The target is a type II toxin-antitoxin system mRNA interferase toxin of the RelE/StbE family, from Hyphomicrobiales.

Target sequence: MKALRLATQFKKDLRLMQSRGLRIAKLEAIVGKLRDGLPLSPIDDDHPLKGPWQSYRCCHVQGDWVLIYKITPDEVLLARTGAHADIFE

Starting nanobody, numbered sequentially rather than by an antibody scheme: EVQLVESGGGLVQPGGSLRLSCAASGFTFSYHSMGWFRQAPGQEREFVALILWDGAITDYSDSAKGRFTISRDNAKNTVYLQMNSLKPEDTGVYFCAANKGSEFSTAIEDYAYWGQGTQVTVSS

Structure prediction before any mutation:
């Protein structure tokens, strides 16, 4: 299982999503797969990002809720989470 | 009756290691995020580490990062804190706590159940 690193902004994002009543169970399941090096489901729509997010990936947790992350040999970095429009606009 | 019972504390030299355990009963352990907090003499209780209910997401205080590892075994209703490279400033009473639910929180008021604590003393 890879080490986990949480960006400061990711922690703020997660607290915001919790205050909106979103359950984090699906997020935790995705993070578990990432830390174990397991493939995500096709429904998670996992894909690489471009431009300022080069080397990062995006997947869908639920509806328009996304996770922005990066995997290195040693760790999983969680960079952002939240509504797609809030993160990319 | 809800119980959280810490063990594994003790006296250790600087640079040493300890592993704390917290045995939980009286509630559905696997539904709750868990945390470790500590209190030094004359200080307020402070956050050390948290682990969400499935164990995939963890977080640490700045002083714990890189030295401490929180883990859980939901089959054994137990949460652990592995403490390496211990320093005198780590001395204090370490408390296991259960979040009110499955929240990501470092705030004491979000934790509903508390253990009695186990003493950790780091001294030459």
């Amino acid at each position: 299982m890879k080490a986990l690193r949480l960006a400061t902004q990711f922690k703020k994002d997660l607290r915001l999503m919790q205050s909106r009543g979103l359950r984090i169970a699906k997020l935790e399941a995705i993070v578990g797969k990432l830390r174990d090096g397991l493939p995500l489901s096709p429904i998670d729509d996992d894909h690489p990002l471009k431009g300022p997010w080069q080397s990062y990936r995006c997947c869908h947790v639920q509806g328009d809720w996304v996770l922005i992350y990066k995997i290195t040999p040693d760790e999983v970095l969680l960079a952002r989470t939240g509504a797609h429009a809030d993160i990319f606009e | 009756e809800v119980q959280l019972v810490e063990s594994g504390g003790g006296l250790v030299q600087p640079g040493g290691s300890l592993r704390l355990s917290c045995a939980a009963s009286g509630f559905t352990f696997s539904y709750h995020s868990m945390g470790w907090f500590r209190q030094a003499p004359g200080q307020e209780r402070e956050f050390v580490a948290l682990i969400l209910w499935d164990g995939a997401i963890t977080d640490y205080s700045d002083s714990a990062k890189g030295r401490f590892t929180i883990s859980r075994d939901n089959a054994k209703n137990t949460v652990y804190l592995q403490m390496n490279s211990l320093k005198p400033e780590d001395t204090g009473v370490y408390f296991c706590a259960a979040n009110k639910g499955s929240e990501f929180s470092t705030a004491i008021e979000d934790y509903a159940y508390w253990g009695q604590g186990t003493q950790v003393t780091v001294s030459s």

Every structure and binding effect here is a computer prediction, not a measurement.

## Trial 1: F104W

Should F104W go into an affinity-maturation round?

Result: No; it is predicted to undermine binding severely. In the binder's CDR3, F104 rests against target L6, K11 and L14 and makes a backbone hydrogen bond to Q18. With tryptophan, the nanobody has no reliable placement, perhaps because the larger ring does not fit this patch.

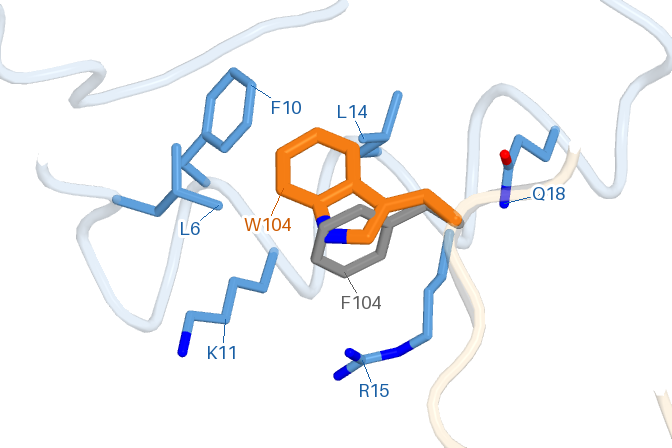
F104W laid onto the earlier pose near target L6, K11, L14 and Q18, with the old side chain gray, the new one orange and target residues blue. Here and below, any dashes link polar atoms that lie close in one sampled model; some don't hold up in repeat predictions, and the text doesn't count them.

## Trial 2: E103H

What does E103H do to the strength of the complex?

Result: It greatly weakens the modelled complex. CDR3's E103 only grazes target Q18, yet histidine leaves the binding arrangement uncertain. So faint a contact does not explain the loss.

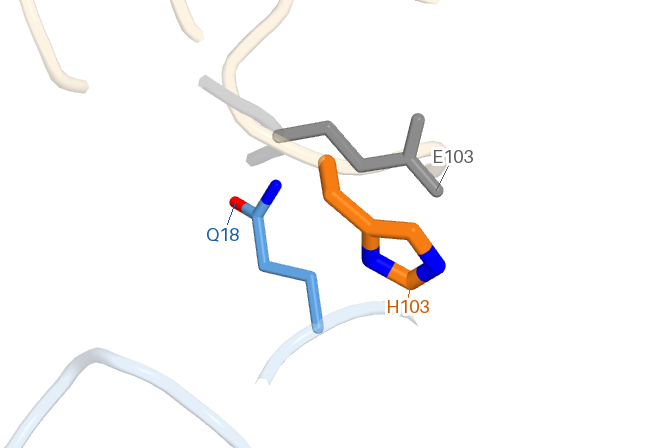
E103H overlaid on the earlier pose, beside target Q18.

## Trial 3: I57F

If I57F is introduced, what happens to binding?

Result: Predicted binding decreases sharply. I57, in CDR2, nestles against target L27, E28 and V31, with a backbone hydrogen bond to E28. Phenylalanine is also hydrophobic but yields no trustworthy complex, suggesting that size and shape matter here.

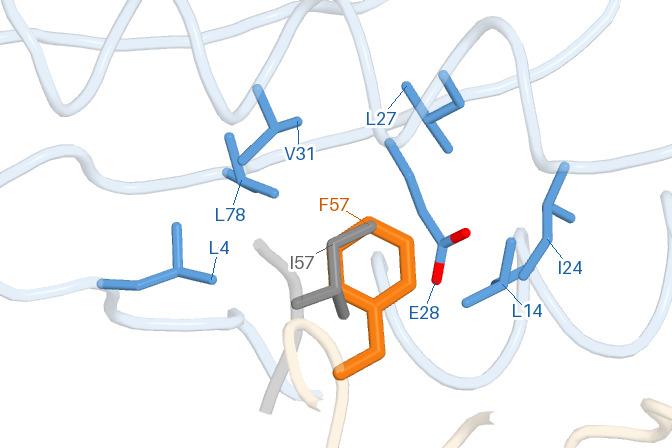
I57F among target residues including I24, L27, E28 and V31.

## Trial 4: E103Y

Is E103Y an upgrade over the incumbent, the best design so far?

Result: No, it is a steep predicted downgrade. Tyrosine replaces a glutamate that just brushes target Q18, and no dependable pose emerges. As with histidine, ring bulk or lost negative charge could be responsible.

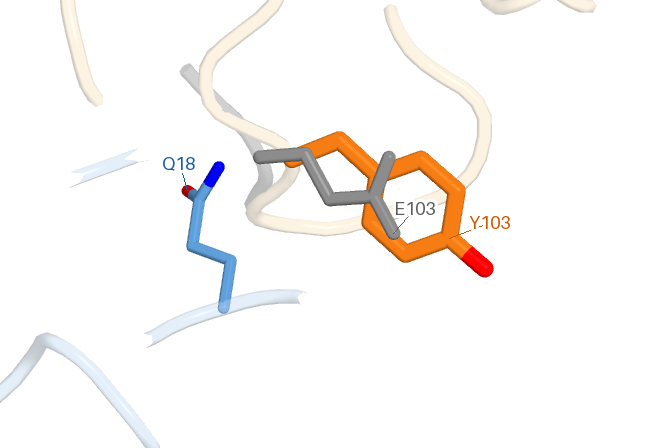
E103Y superimposed on the earlier pose, with target Q18.

## Trial 5: D59E

Compared with the incumbent, does the D59E version bind better?

Result: No, computed binding declines heavily. CDR2's D59 lies against target L6 and K11 and forms a salt bridge with that lysine. Glutamate keeps the charge, but the variant cannot be placed with confidence. Its extra carbon may push the carboxylate out of position.

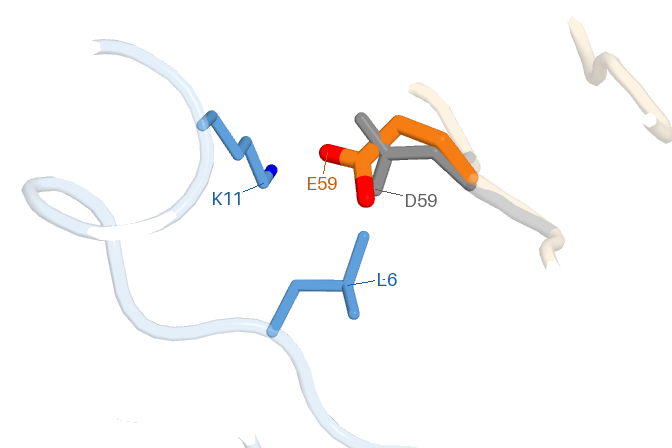
D59E laid onto the earlier pose, next to target L6 and K11.

## Trial 6: T106D

What is the net effect of T106D on binding?

Result: A predicted gain, making this the new incumbent. T106, in CDR3, has no consistent partner, whereas aspartate forms a salt bridge with target R15. Binder F104 also gains contact with R15, and binder W53 with target E28. Pairing an acid with the positive arginine plausibly drives the improvement.

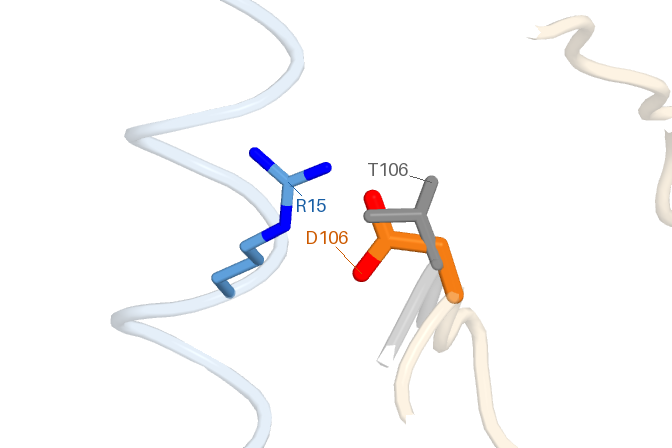
T106D and target R15.

## Trial 7: L52F

Does L52F belong in an affinity-maturation round?

Result: No; it is expected to hurt binding badly. CDR2's L52 sits against target I24 and E28, and phenylalanine leaves no convincing docked arrangement. A rigid ring may be awkward in the space leucine fills.

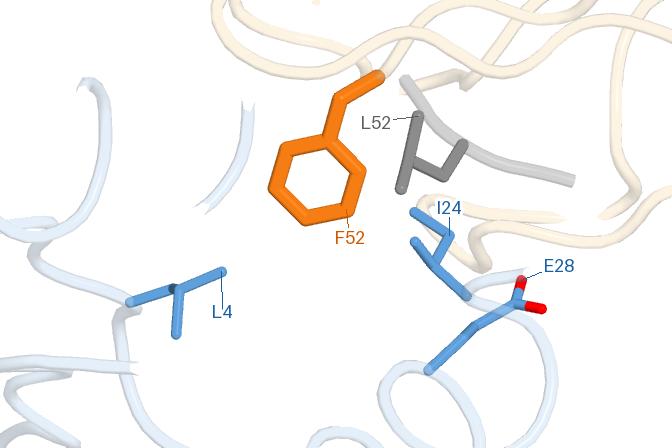
L52F with target L4, I24 and E28.

## Trial 8: L52M

How does L52M affect the strength of the complex?

Result: It weakens it greatly in the prediction. Leucine's packing against target I24 and E28 again gives way to an uncertain pose. Since flexible methionine also fares poorly, leucine's branched shape may be what counts.

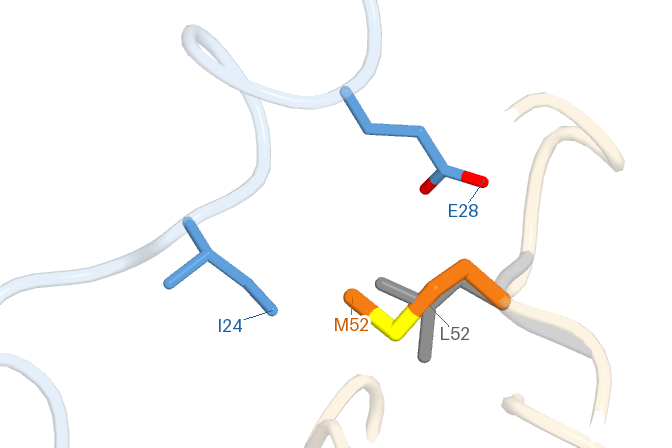
L52M overlaid on the earlier pose, near target I24 and E28.

## Trial 9: D106W

Suppose D106W goes in: what happens to binding?

Result: Modelled binding drops steeply. Tryptophan cannot reproduce the aspartate's salt bridge with target R15, and the binder's placement becomes unreliable. Bulk probably contributes too, since the uncharged starting threonine allows a defined interface.

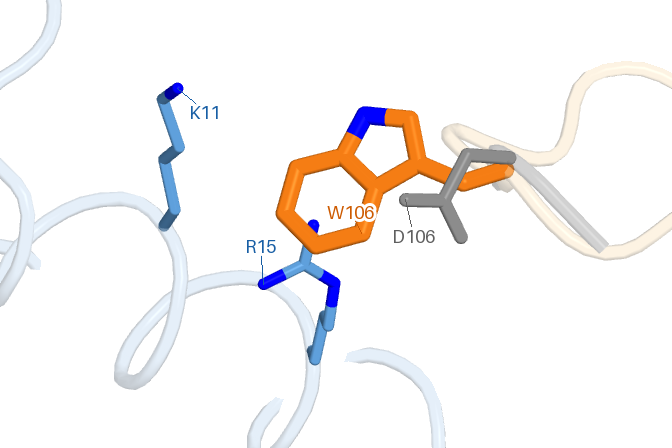
D106W superimposed on the earlier pose, with target K11 and R15.

## Trial 10: D54G

Is D54G an upgrade over the incumbent?

Result: Yes, it is a predicted upgrade, and it joins T106D in the incumbent. Glycine keeps this CDR2 position's backbone hydrogen bond to target E28 while giving up its packing there. Binder L52 also loses touch with target I24, and binder W53 with E28. The benefit may be electrostatic: in the starting design, D54 holds its negative charge close to that of E28.

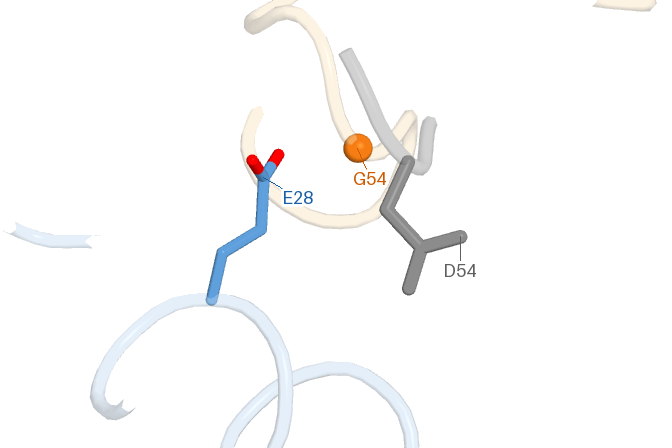
D54G beside target E28.

## Trial 11: F104H

Does the F104H version improve on the incumbent's binding?

Result: No, predicted binding declines sharply. F104 touches target L6, K11, L14 and R15 and has a backbone hydrogen bond to Q18; histidine retains only the K11 contact. Binder D59 also stops packing against K11. A smaller, more polar ring seems a poor cover for the target's leucines.

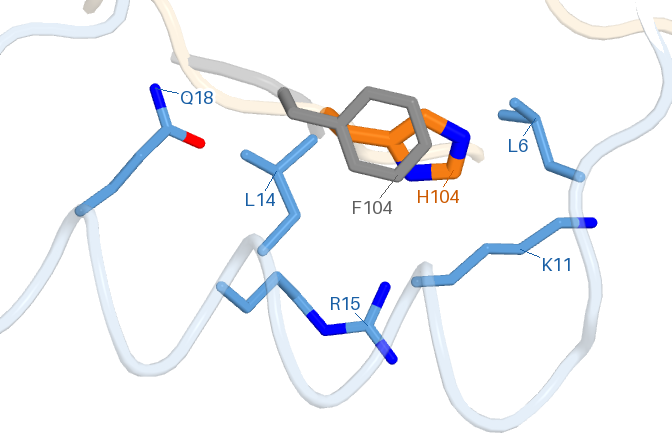
F104H amid target L6, K11, L14, R15 and Q18.

## Trial 12: W53P

On balance, what does W53P do to binding?

Result: It brings a net gain in computed binding and is carried forward with T106D and D54G. CDR2's W53 leans on target A25, while proline only skims I24 and E28. Binder L52 regains its contact with target I24, though binder I57 loses its backbone hydrogen bond to E28. Proline restricts the backbone, so it may help by shaping the loop.

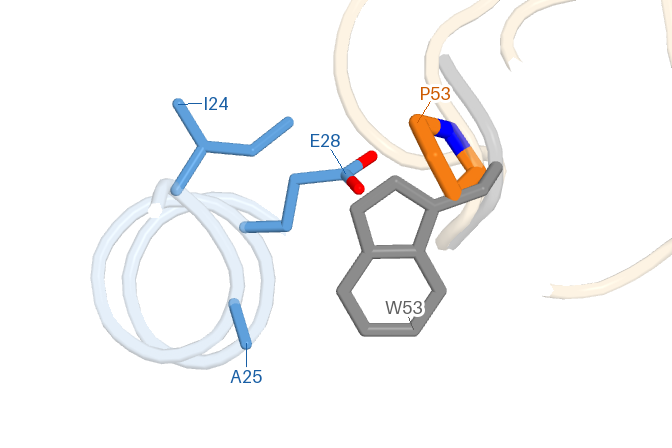
W53P near target I24, A25 and E28.

## Trial 13: L52Y

Should L52Y be included in affinity maturation?

Result: No; it is predicted to undermine binding. Tyrosine meets target I24 and E28 just as leucine does. Over in CDR3, however, S102 loses its backbone hydrogen bond to target Q18, and E103 settles against Q18 instead. The larger side chain may disturb the neighboring loop.

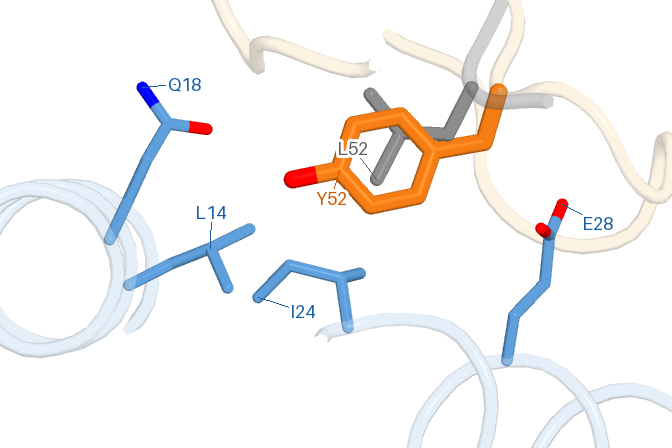
L52Y with target L14, Q18, I24 and E28.

## Trial 14: G54P

What does G54P do to the strength of the complex?

Result: Nothing notable in the prediction, so glycine stays. Proline trades this position's backbone hydrogen bond to target E28 for packing, as fits a residue with no backbone NH. Binder I57 recovers its own backbone bond to E28, which may compensate.

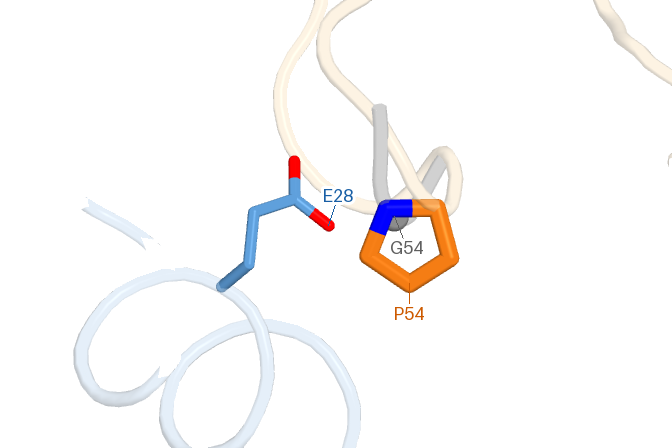
G54P next to target E28.

## Trial 15: E103Q

What happens to binding once E103Q is introduced?

Result: Predicted binding stays put, as does the incumbent. Glutamine brushes target Q18 as lightly as glutamate does. The charge looks dispensable, hinting that histidine and tyrosine suffer from their rings, although those swaps are made in an earlier design.

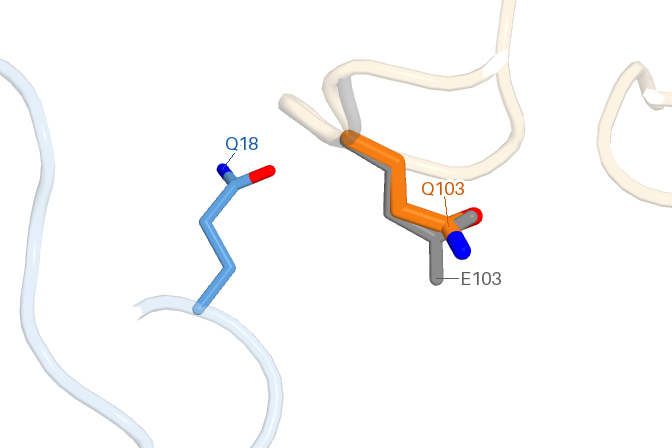
E103Q beside target Q18.

## Trial 16: S102T

Is S102T a step up from the incumbent?

Result: No, it is a predicted sideways move and is not kept. Both residues make a backbone hydrogen bond to target Q18, and threonine's extra methyl group adds no new contact.

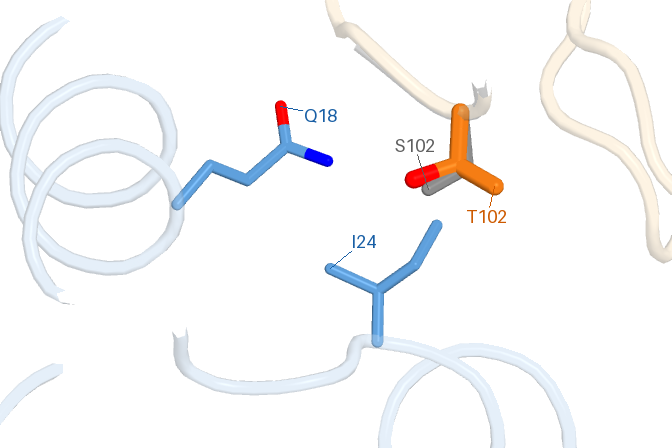
S102T with target Q18 and I24.

## Trial 17: I57F

Against the current incumbent, does I57F improve binding?

Result: No, modelled binding declines severely, as it does in the starting design. Phenylalanine keeps isoleucine's contacts with target L27, E28 and V31 and also reaches L4, L6, L14, I24 and L78. Target R15 gains a salt bridge with binder D59 and a backbone hydrogen bond with binder F104.

Target E28, though, loses its backbone hydrogen bonds with binder G55 and A56 and its packing with L52. The ring may pry CDR2 away from E28, at a cost the extra contacts cannot repay.

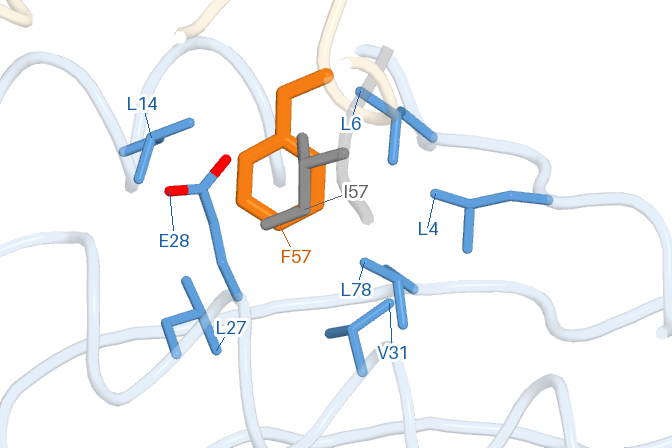
I57F among target L4, L6, L14, L27, E28, V31 and L78.

## Trial 18: G55K

What is the net effect of altering the incumbent with G55K?

Result: Essentially no predicted effect, and G55 remains. The backbone hydrogen bond to target E28 survives, while binder A56 stops packing against E28. Despite its opposite charge, lysine forms no salt bridge with that glutamate.

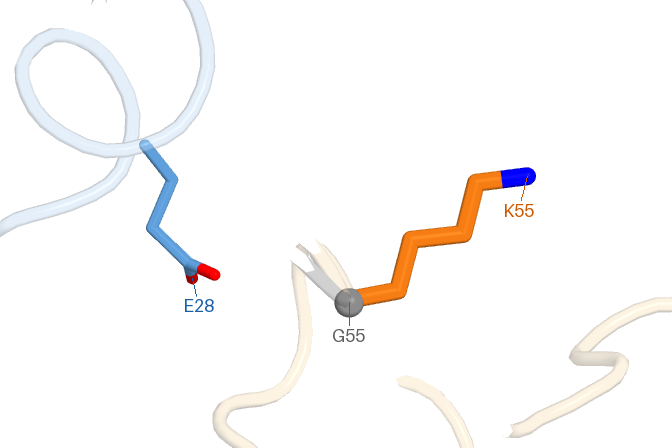
G55K near target E28.

## Trial 19: G54S

Should G54S go into an affinity-maturation round?

Result: Optional; predicted binding is about unchanged, and the incumbent stands. Serine keeps the backbone hydrogen bond to target E28 and adds a side-chain hydrogen bond and packing. Meanwhile binder G55 and A56 lose their backbone bonds to E28, and I57 its packing there. The changes appear to cancel.

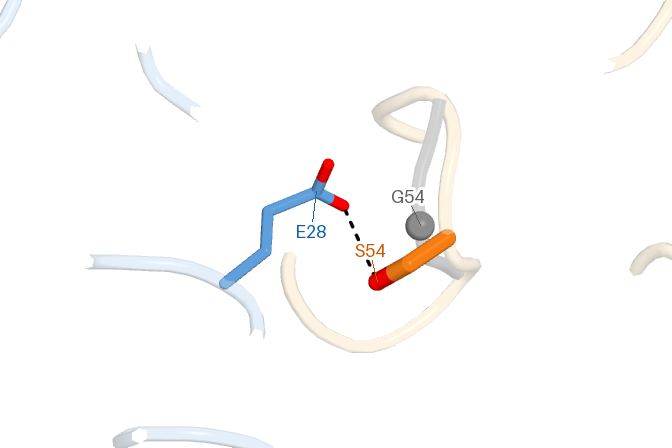
G54S alongside target E28.

## The best design and what the target wants

The best design carries W53P, D54G and T106D. It is predicted to bind far better than the start, with a confidently modelled interface.

Final sequence: EVQLVESGGGLVQPGGSLRLSCAASGFTFSYHSMGWFRQAPGQEREFVALILPGGAITDYSDSAKGRFTISRDNAKNTVYLQMNSLKPEDTGVYFCAANKGSEFSDAIEDYAYWGQGTQVTVSS

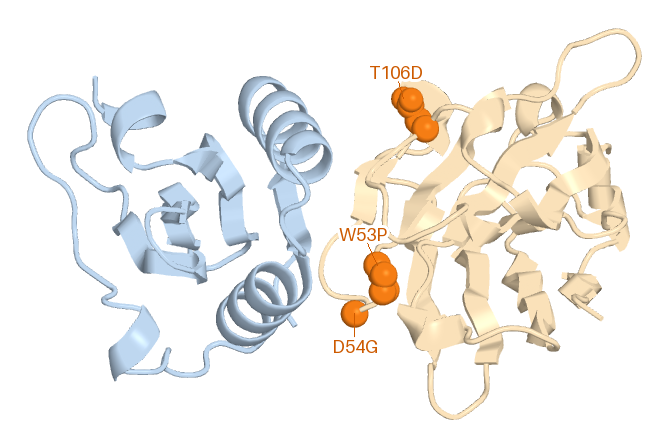
The whole final complex, with the target pale blue, the binder pale orange and the changes W53P, D54G and T106D as orange spheres.

The predictions favor a CDR2 that holds target E28 through backbone hydrogen bonds from binder positions 54 to 56, with A56 also reaching target V31 and R35. On either side, the branched hydrophobic residues L52 and I57 cover target I24, L27 and V31. Proline is preferred to tryptophan at binder position 53. Position 54 does best uncharged, with glycine, serine and proline faring alike.

At the target's L6 and its helix spanning K11 to Q18, the predictions favor phenylalanine at binder position 104 against the leucines, a short aspartate at 59 to pair with K11, and backbone hydrogen bonds from 102 and 104 to Q18. Aspartate is also favored at binder position 106, although its salt bridge with target R15 is not among the final model's main contacts.

On the binder, the swaps to avoid are aromatic rings at 52, 57, 103 and 106, methionine at 52, glutamate at 59, and tryptophan or histidine at 104. In these predictions, a close match of shape and charge serves better than a larger side chain that touches more of the target.